Design review: a minibinder against a PTS EIIA type-4 domain-containing protein from Erysipelotrichaceae

Target sequence: MRKLVLFGEGNFGPALLESALIVGQHEADENTFALDGSNMIEFRRNFDSICNTVYNRDSLLLLCDISTSGIAREAWLVLEKRGLMNKALFVTGASVPTALAALVFKDLIDTDEELIKTLKAQSEQGLMFFEG

Starting binder sequence, 72 residues: MRDPNVITFKEYRERTARARAIVEDVIETLGVDQDDAINRGFLFLLELNVIAGSEEAFRHTLRLLERYLERQ

The two are predicted to dock like this:
């Protein structure tokens, strides 16, 4: 089972999840978590707590704001300290279609290779330019 | 050749109307139960694929939906 965790600086994680659920008229399951990033100590504790629940067949699907954020870096450090790097798919630059695709496909697509392809394809379609 | 992600406002409206029609056809043809949250997510993604102009993404999403419905 994949545990889906959304986070980033400030309220990025909770706001992204809320927006994706509204837009897609979707519902989160018990393996979906959104973490506030406004306080680094609180974020680290909450993320570490989720990591404590990762067993042999579990894996992490992580969606965050941007690779250079302090929150993203902290999540990376927690993973490294716990030896969970091999059980995590860490996605940065997440947008509403990224989050909705993750909600839909996290347990329908077995391999990370296929999931990456799918998340990338949907994320790319979220950026459009209208002119004239 | 223009990037498919750079379109006129007129083209955007045309794609939106077409996307709605296509999604309604998918619902009818496949018997999509809109009370299922996963199905609703699929339908939104199909709509997005049409508006963004990605035939490849649309076919991929549709194939995954068909497989999901077969498991039902």
């Amino acid at each position: 089972m994949r545990k889906l965790v959304l986070f980033g600086e400030g309220n990025f994680g909770p706001a992204l999840l809320e927006s994706a659920l509204i837009v897609g008229q979707h519902e989160a399951d018990e393996n979906t978590f959104a973490l506030d990033g406004s306080n680094m100590i609180e974020f680290r504790r909450n993320f570490d707590s989720i990591c404590n629940t990762v067993y042999n067949r579990d894996s992490l699907l992580l969606l965050c704001d941007i690779s250079t954020s302090g929150i993203a870096r902290e999540a990376w450090l927690v993973l490294e300290k716990r030896g969970l790097m091999n059980k995590a798919l860490f996605v940065t630059g997440a947008s509403v279609p990224t989050a909705l695709a993750a909600l839909v496909f996290k347990d329908l697509i077995d391999t990370d290779e296929e999931l990456i392809k799918t998340l990338k394809a949907q994320s790319e379609q979220g950026l459009m330019f209208f002119e004239g | 050749m223009r990037d498919p992600n750079v379109i006129t406002f007129k083209e955007y409206r045309e794609r939106t109307a077409r996307a709605r029609a296509i999604v309604e056809d998918v619902i009818e043809t496949l018997g999509v139960d809109q009370d299922d949250a996963i199905n609703r997510g699929f339908l939104f993604l199909l709509e997005l694929n049409v508006i963004a102009g990605s035939e490849e993404a649309f076919r991929h999403t549709l194939r995954l939906l068909e497989r999901y419905l077969e498991r039902q």

The site centers on a hydrophobic helical patch of the target, formed by P97, L100, A101, V104, F105 and L108. Target residues V23 to E27 border it, as do the polar T118, Q122 and Q125. Helix 2 of the starting binder lies across this surface, and helix 3 reaches target F105, L108, T118 and Q122. The binder's N-terminal loop pairs, backbone to backbone, with target F129 and E131.

All structures and binding effects described here are computed, not measured. Each trial mutates the parent sequence, meaning the best design so far, and is compared with it.

1. Y12W, in helix 1, leaves predicted binding essentially unchanged. Tryptophan rests against target F130 as tyrosine does, so the larger ring finds no new partner. Elsewhere, binder F9 gains contact with target E131, while binder N5 loses its hydrogen bond to the backbone of target L127. The mutation is not kept.

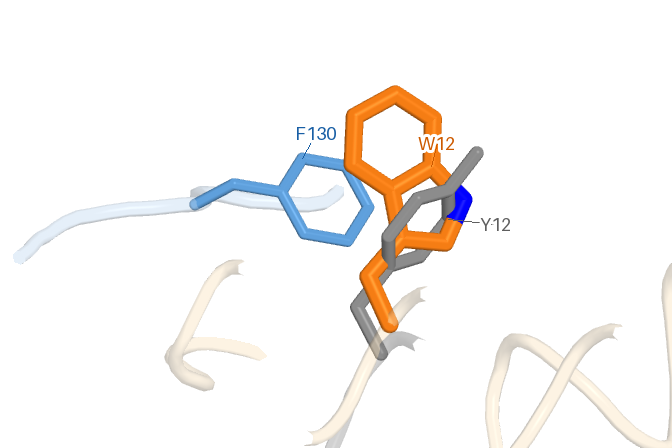
Y12W beside target F130, with the old side chain in gray, the new one in orange and the target in blue. Each close-up shows one of several predicted models, with close polar atoms joined by dashes; only those that persist from model to model count as bonds in the text.

2. T8N in the N-terminal loop, with A37G and R40L in helix 2, is predicted to diminish binding and is dropped. In the parent sequence, the backbone of A37 hydrogen-bonds to target H26, and R40 bonds to the backbone of target Q25. The mutant cannot be placed reliably on the target, so its contacts are unknown. Glycine may loosen the helix and leucine cannot supply arginine's hydrogen bond, but neither effect is isolated.

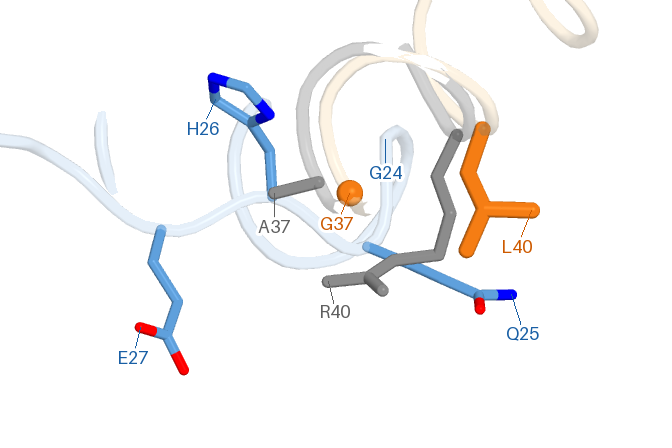
R40L and A37G with target G24, Q25, H26 and E27.

3. With A37L alone, predicted affinity falls. Leucine still touches target E27, but the backbone hydrogen bond to target H26 disappears. Binder I38 and F44 also lose contact with target H26 and G24, respectively, although binder L64 gains target I109. The bulkier residue probably unsettles this end of helix 2, and alanine stays.

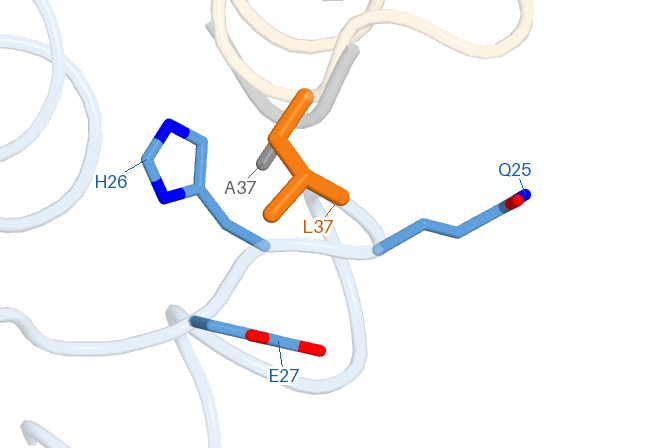
A37L next to target Q25, H26 and E27.

4. L45F, in helix 2, is predicted to boost binding. Phenylalanine keeps leucine's contacts with target L100, A101, F105 and Q122 and also reaches P97. The ring appears to fill the hydrophobic patch more completely, outweighing a lost contact between binder F44 and target G24. This design becomes the parent sequence.

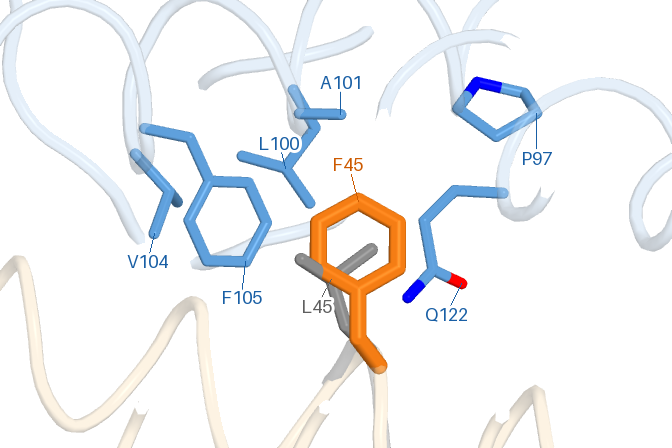
L45F among target P97, L100, A101, V104, F105 and Q122.

5. N5R in the N-terminal loop and H60Q in helix 3 together improve predicted binding. R5 preserves the backbone pairing with target F129, hydrogen-bonds to the target backbone at E124 instead of L127, and lies against E124 and M128. Q60 keeps histidine's hydrogen bond to target T118. Arginine's longer reach is a plausible cause, though neither mutation is tested alone. Both are carried forward.

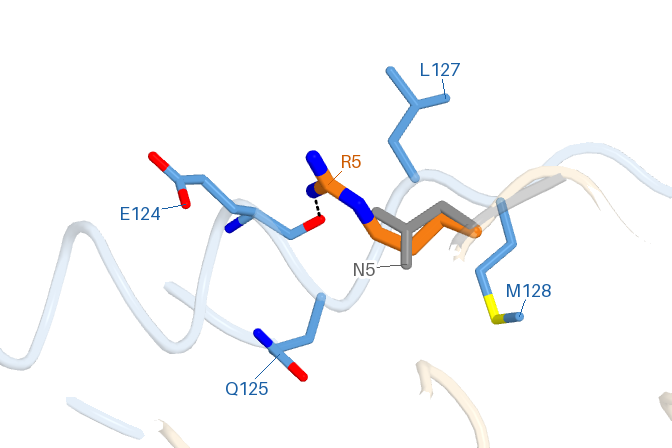
N5R with target E124, Q125, L127 and M128.

6. T8A in the N-terminal loop, paired with L48S in helix 2, sharply reduces predicted binding. Binder position 8 only grazes target E131 with either side chain. L48 sits against target Q125, which the short serine hardly reaches. Lost nonpolar packing at position 48 is the likelier explanation, and neither mutation is retained.

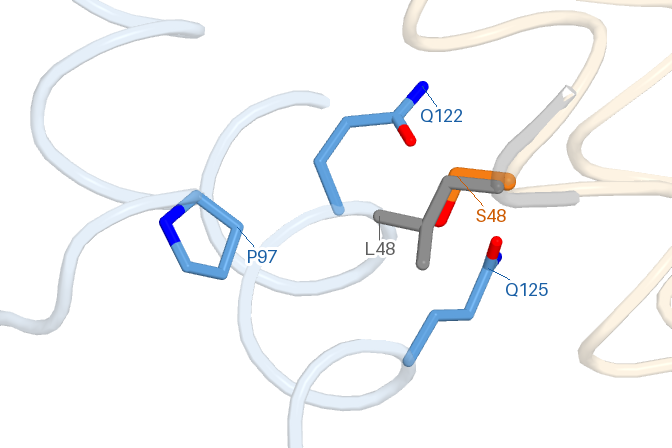
L48S near target P97, Q122 and Q125.

7. The design with R40S and L48S, both in helix 2, is predicted to bind far more weakly and is discarded. In the parent sequence, R40 hydrogen-bonds to the backbone of target Q25 and forms a salt bridge with E27. S40 offers only a bond to the backbone of target G24, and binder A37 loses contact with target E27. S48 again makes scant contact with target Q125. A repeated large drop casts suspicion on L48S, though R40S may contribute.

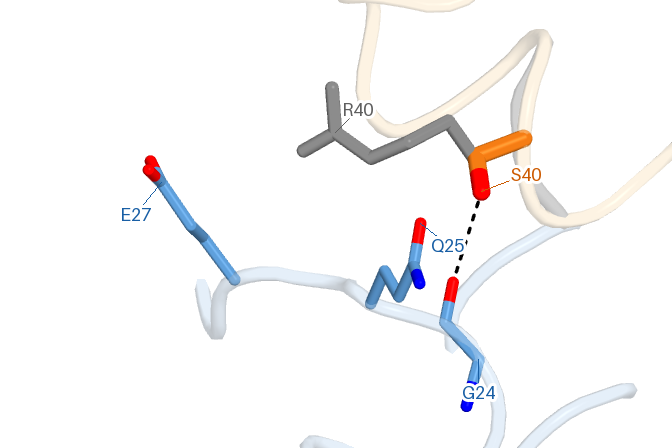
R40S with target G24, Q25 and E27.

8. The combination of T8D, Y12R and F45L underperforms in silico. Binder D8 stays marginal to target E131, and R12 still lies on target F130. Returning to leucine at position 45 gives up target P97, which fits trial 4, although the other mutations may share the cost. New contacts from binder R2 and F9 to the target's C-terminal residues apparently do not compensate. The parent sequence stands.

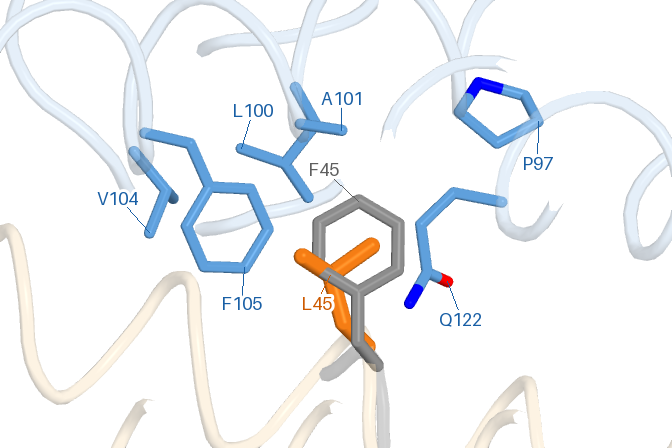
F45L facing target P97, L100, A101, V104, F105 and Q122.

9. With V6T in the N-terminal loop and F42H and E47R in helix 2, predicted affinity rises. T6 touches target E131 as well as F129. H42 keeps target F105 but gives up V104 and L108, and position 47 has no persistent target partner before or after. Binder R5 gains a hydrogen bond to the backbone of target L127, and binder L64 reaches target I109. These mixed changes single out no cause. All three mutations enter the parent sequence.

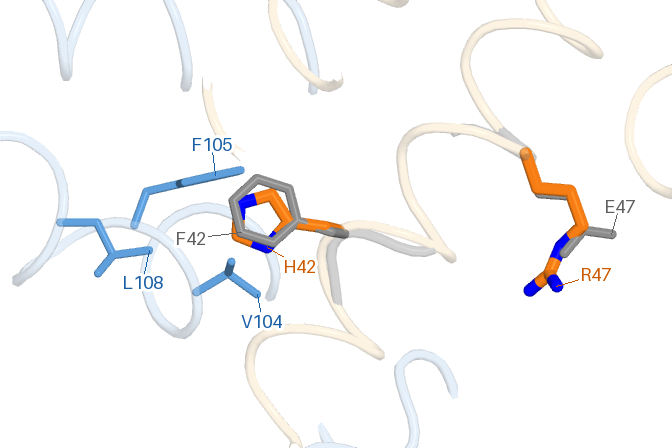
F42H and E47R, shown with target V104, F105 and L108.

10. R15H, N49L and L64K, one in each helix, are predicted to diminish binding greatly and are dropped. H15 loses a faint contact with target M128. L49 trades the hydrogen bond to target Q122 for packing against Q125, and K64 keeps target F105 but loses I109. Binder R5, L48 and Q60 lose contacts too. Removing a polar partner and placing a charge beside hydrophobic residues could both be costly.

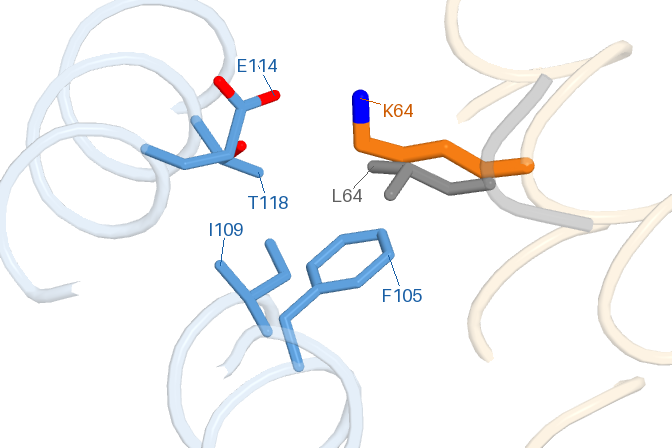
L64K with target F105, I109, E114 and T118.

11. S54Q, in the loop after helix 2, reduces predicted binding. Glutamine lies against target Q125, which serine only brushes, but binder R5 loses both its contact with that residue and its hydrogen bond to the backbone of target L127. The larger side chain may compete with R5 for space. Serine is retained.

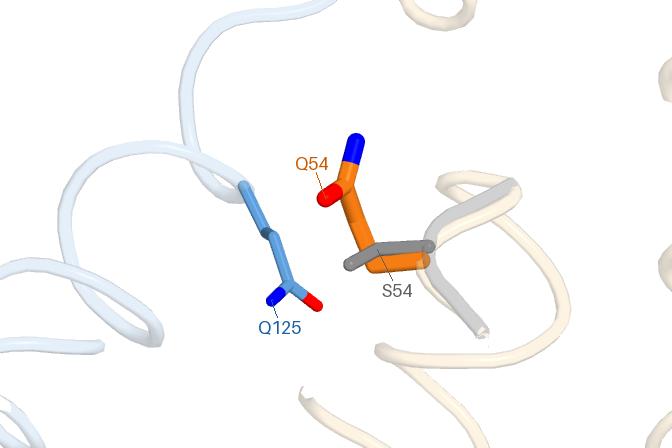
S54Q beside target Q125.

12. After I38Q, in helix 2, predicted affinity is about the same. Isoleucine's nonpolar contact with target V104 gives way to a hydrogen bond to that residue's backbone and a contact with target H26. Binder H42 and F44 pick up target V104 and G24, respectively. The position seems to accept either chemistry, and the parent sequence keeps isoleucine.

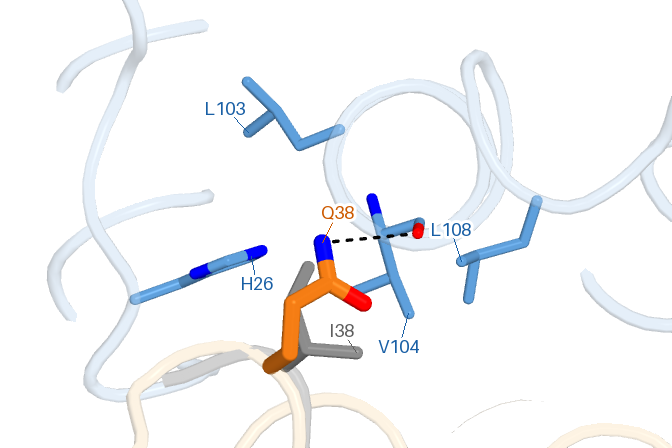
I38Q among target H26, L103, V104 and L108.

13. N49E in helix 2 and R71F in helix 3 make predicted affinity fall steeply. E49 still hydrogen-bonds to target Q122 and also touches Q125, whereas F71 loses arginine's bond to the backbone of target L108 and finds no lasting partner. Binder R5 loses target Q125 and L127, and binder L64 loses target I109. Partly burying a charge at position 49 may be to blame, as may removing R71. Neither mutation is kept.

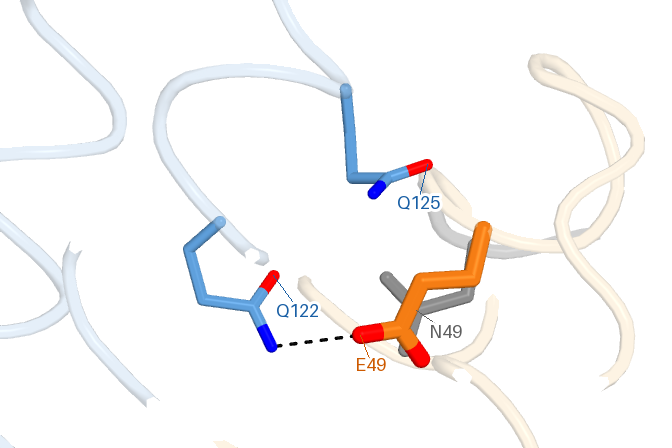
N49E with target Q122 and Q125.

14. E66K, in helix 3, has no clear effect on predicted binding. Neither side chain stays in contact with the target, which probably explains why the charge reversal is tolerated. The parent sequence keeps glutamate.

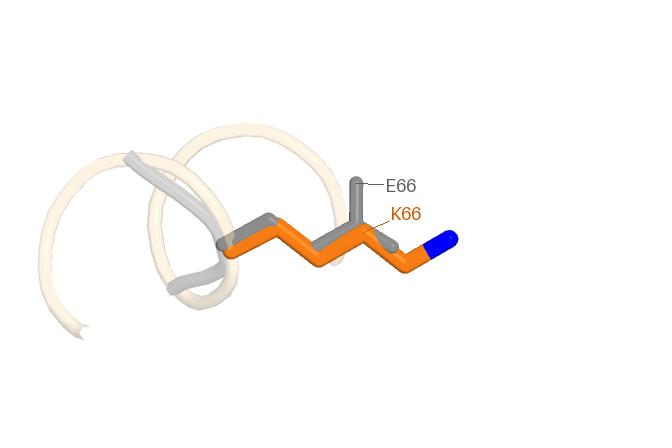
E66K, with no target residue near enough to be shown.

15. With F44Y, in helix 2, predicted binding is effectively unchanged. Either ring rests on target V23 and L100, and the added hydroxyl makes no new hydrogen bond to the target. The shared aromatic surface seems to be what counts, and phenylalanine stays.

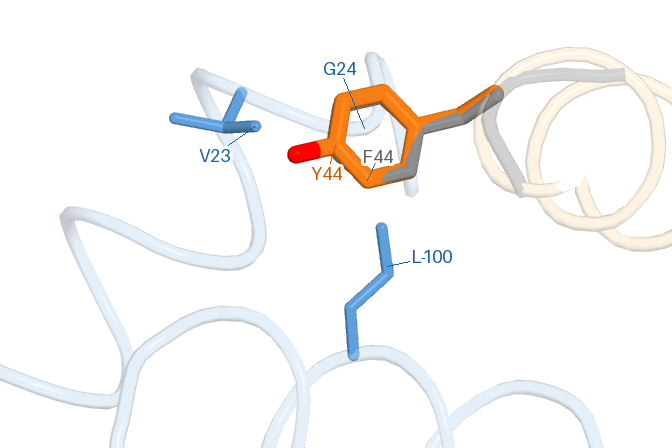
F44Y next to target V23, G24 and L100.

16. The F45S mutant is predicted to bind much more weakly and is discarded. Serine loses target P97, L100 and A101 and scarcely reaches F105 and Q122. Binder R5 also loses its bond to the backbone of target L127. Taken with trial 4, this suggests that the patch rewards hydrophobic bulk: phenylalanine covers it well, leucine less fully and serine hardly at all.

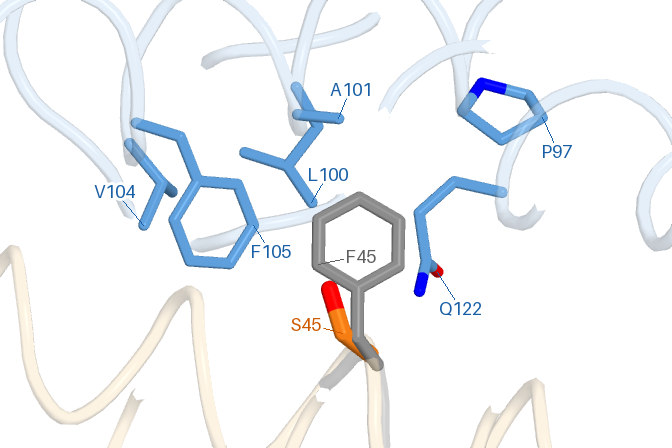
F45S with target P97, L100, A101, V104, F105 and Q122.

17. Y12W and R18E in helix 1, combined with I38Q, underperform in silico and are not adopted. W12 keeps target F130, Q38 adds target H26 and a hydrogen bond to the backbone of V104, and binder F9 gains backbone pairing with target E131. These contacts do not explain the loss. Y12W and I38Q are each neutral alone, the former in an earlier parent sequence, so the cause may be their combination or an indirect effect of R18E, which has no persistent target contact.

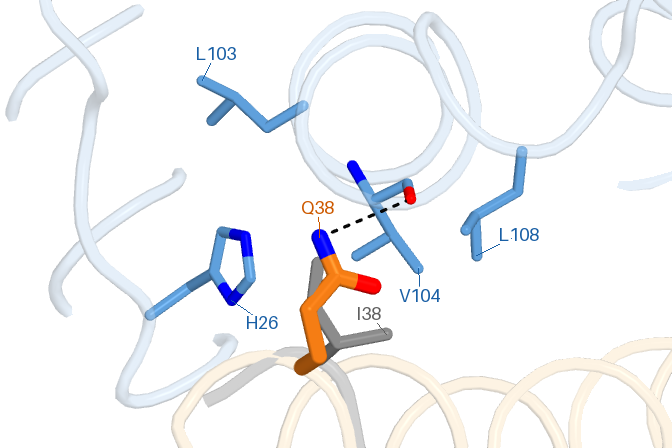
I38Q in the triple mutant, with target H26, L103, V104 and L108.

18. With S54A in the loop after helix 2 and L64F in helix 3, predicted binding is reduced. A54 settles against target Q125 while binder R5 loses target Q125 and L127, as in trial 11. Alanine is small, so the loss of serine may explain that shared pattern better than crowding does. F64 adds target E114 to F105 and I109, but binder Q60 loses its hydrogen bond to target T118. Either mutation could be responsible, and both are dropped.

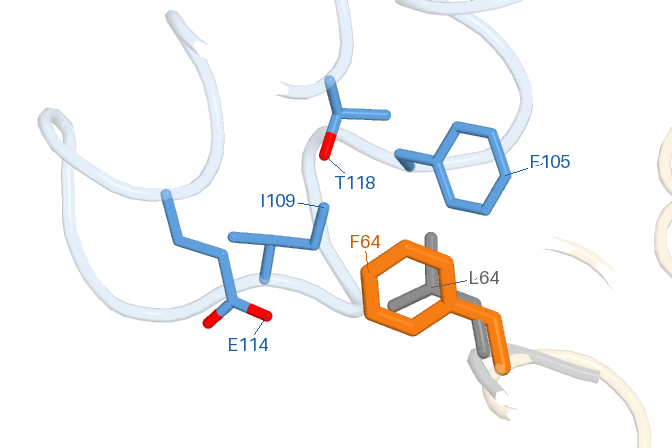
L64F near target F105, I109, E114 and T118.

The best design overall comes from trial 9 and carries N5R, V6T, F42H, L45F, E47R and H60Q. It far outperforms the starting binder in silico, and its interface is predicted with confidence.

Final binder sequence: MRDPRTITFKEYRERTARARAIVEDVIETLGVDQDDAINRGHLFFLRLNVIAGSEEAFRQTLRLLERYLERQ

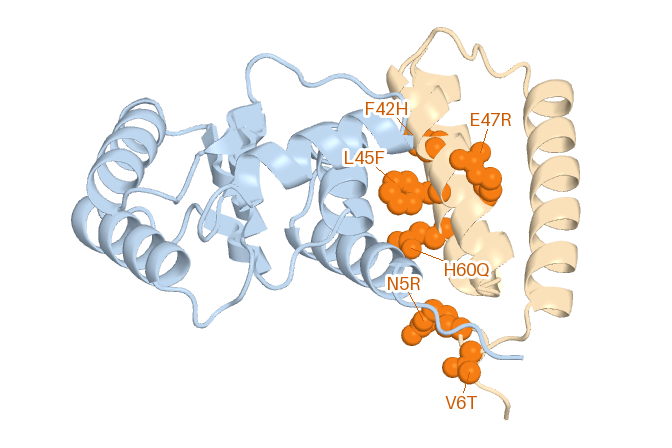
The final complex, with the target in pale blue, the binder in pale orange and the side chains that differ from the start as orange spheres.

The predictions favor a binder built around a large hydrophobic side chain at position 45, where phenylalanine covers target P97, L100, A101 and F105. This is the clearest preference, because single mutations establish it. Nearby, either phenylalanine or tyrosine serves at position 44, against target V23 and L100. Evidence from combined mutations supports leucine at 48 against target Q125, a neutral hydrogen-bonding asparagine at 49 for target Q122, and leucine at 64 against target F105 and I109.

Around this core, the favored design pairs the backbone of binder residues 5 and 7 with target F129 and E131, and Q60 hydrogen-bonds to target T118. Its arginines at 5, 40 and 71 bond to the target backbone, though none is tested alone. Binder positions 12, 38 and 66 tolerate the single mutations tried, without benefit. The predictions argue against serine at 45 and probably at 48, against enlarging A37 to leucine, and against replacing S54. Added contact is not enough by itself: several designs that gain one lose existing hydrogen bonds and are predicted to bind more weakly.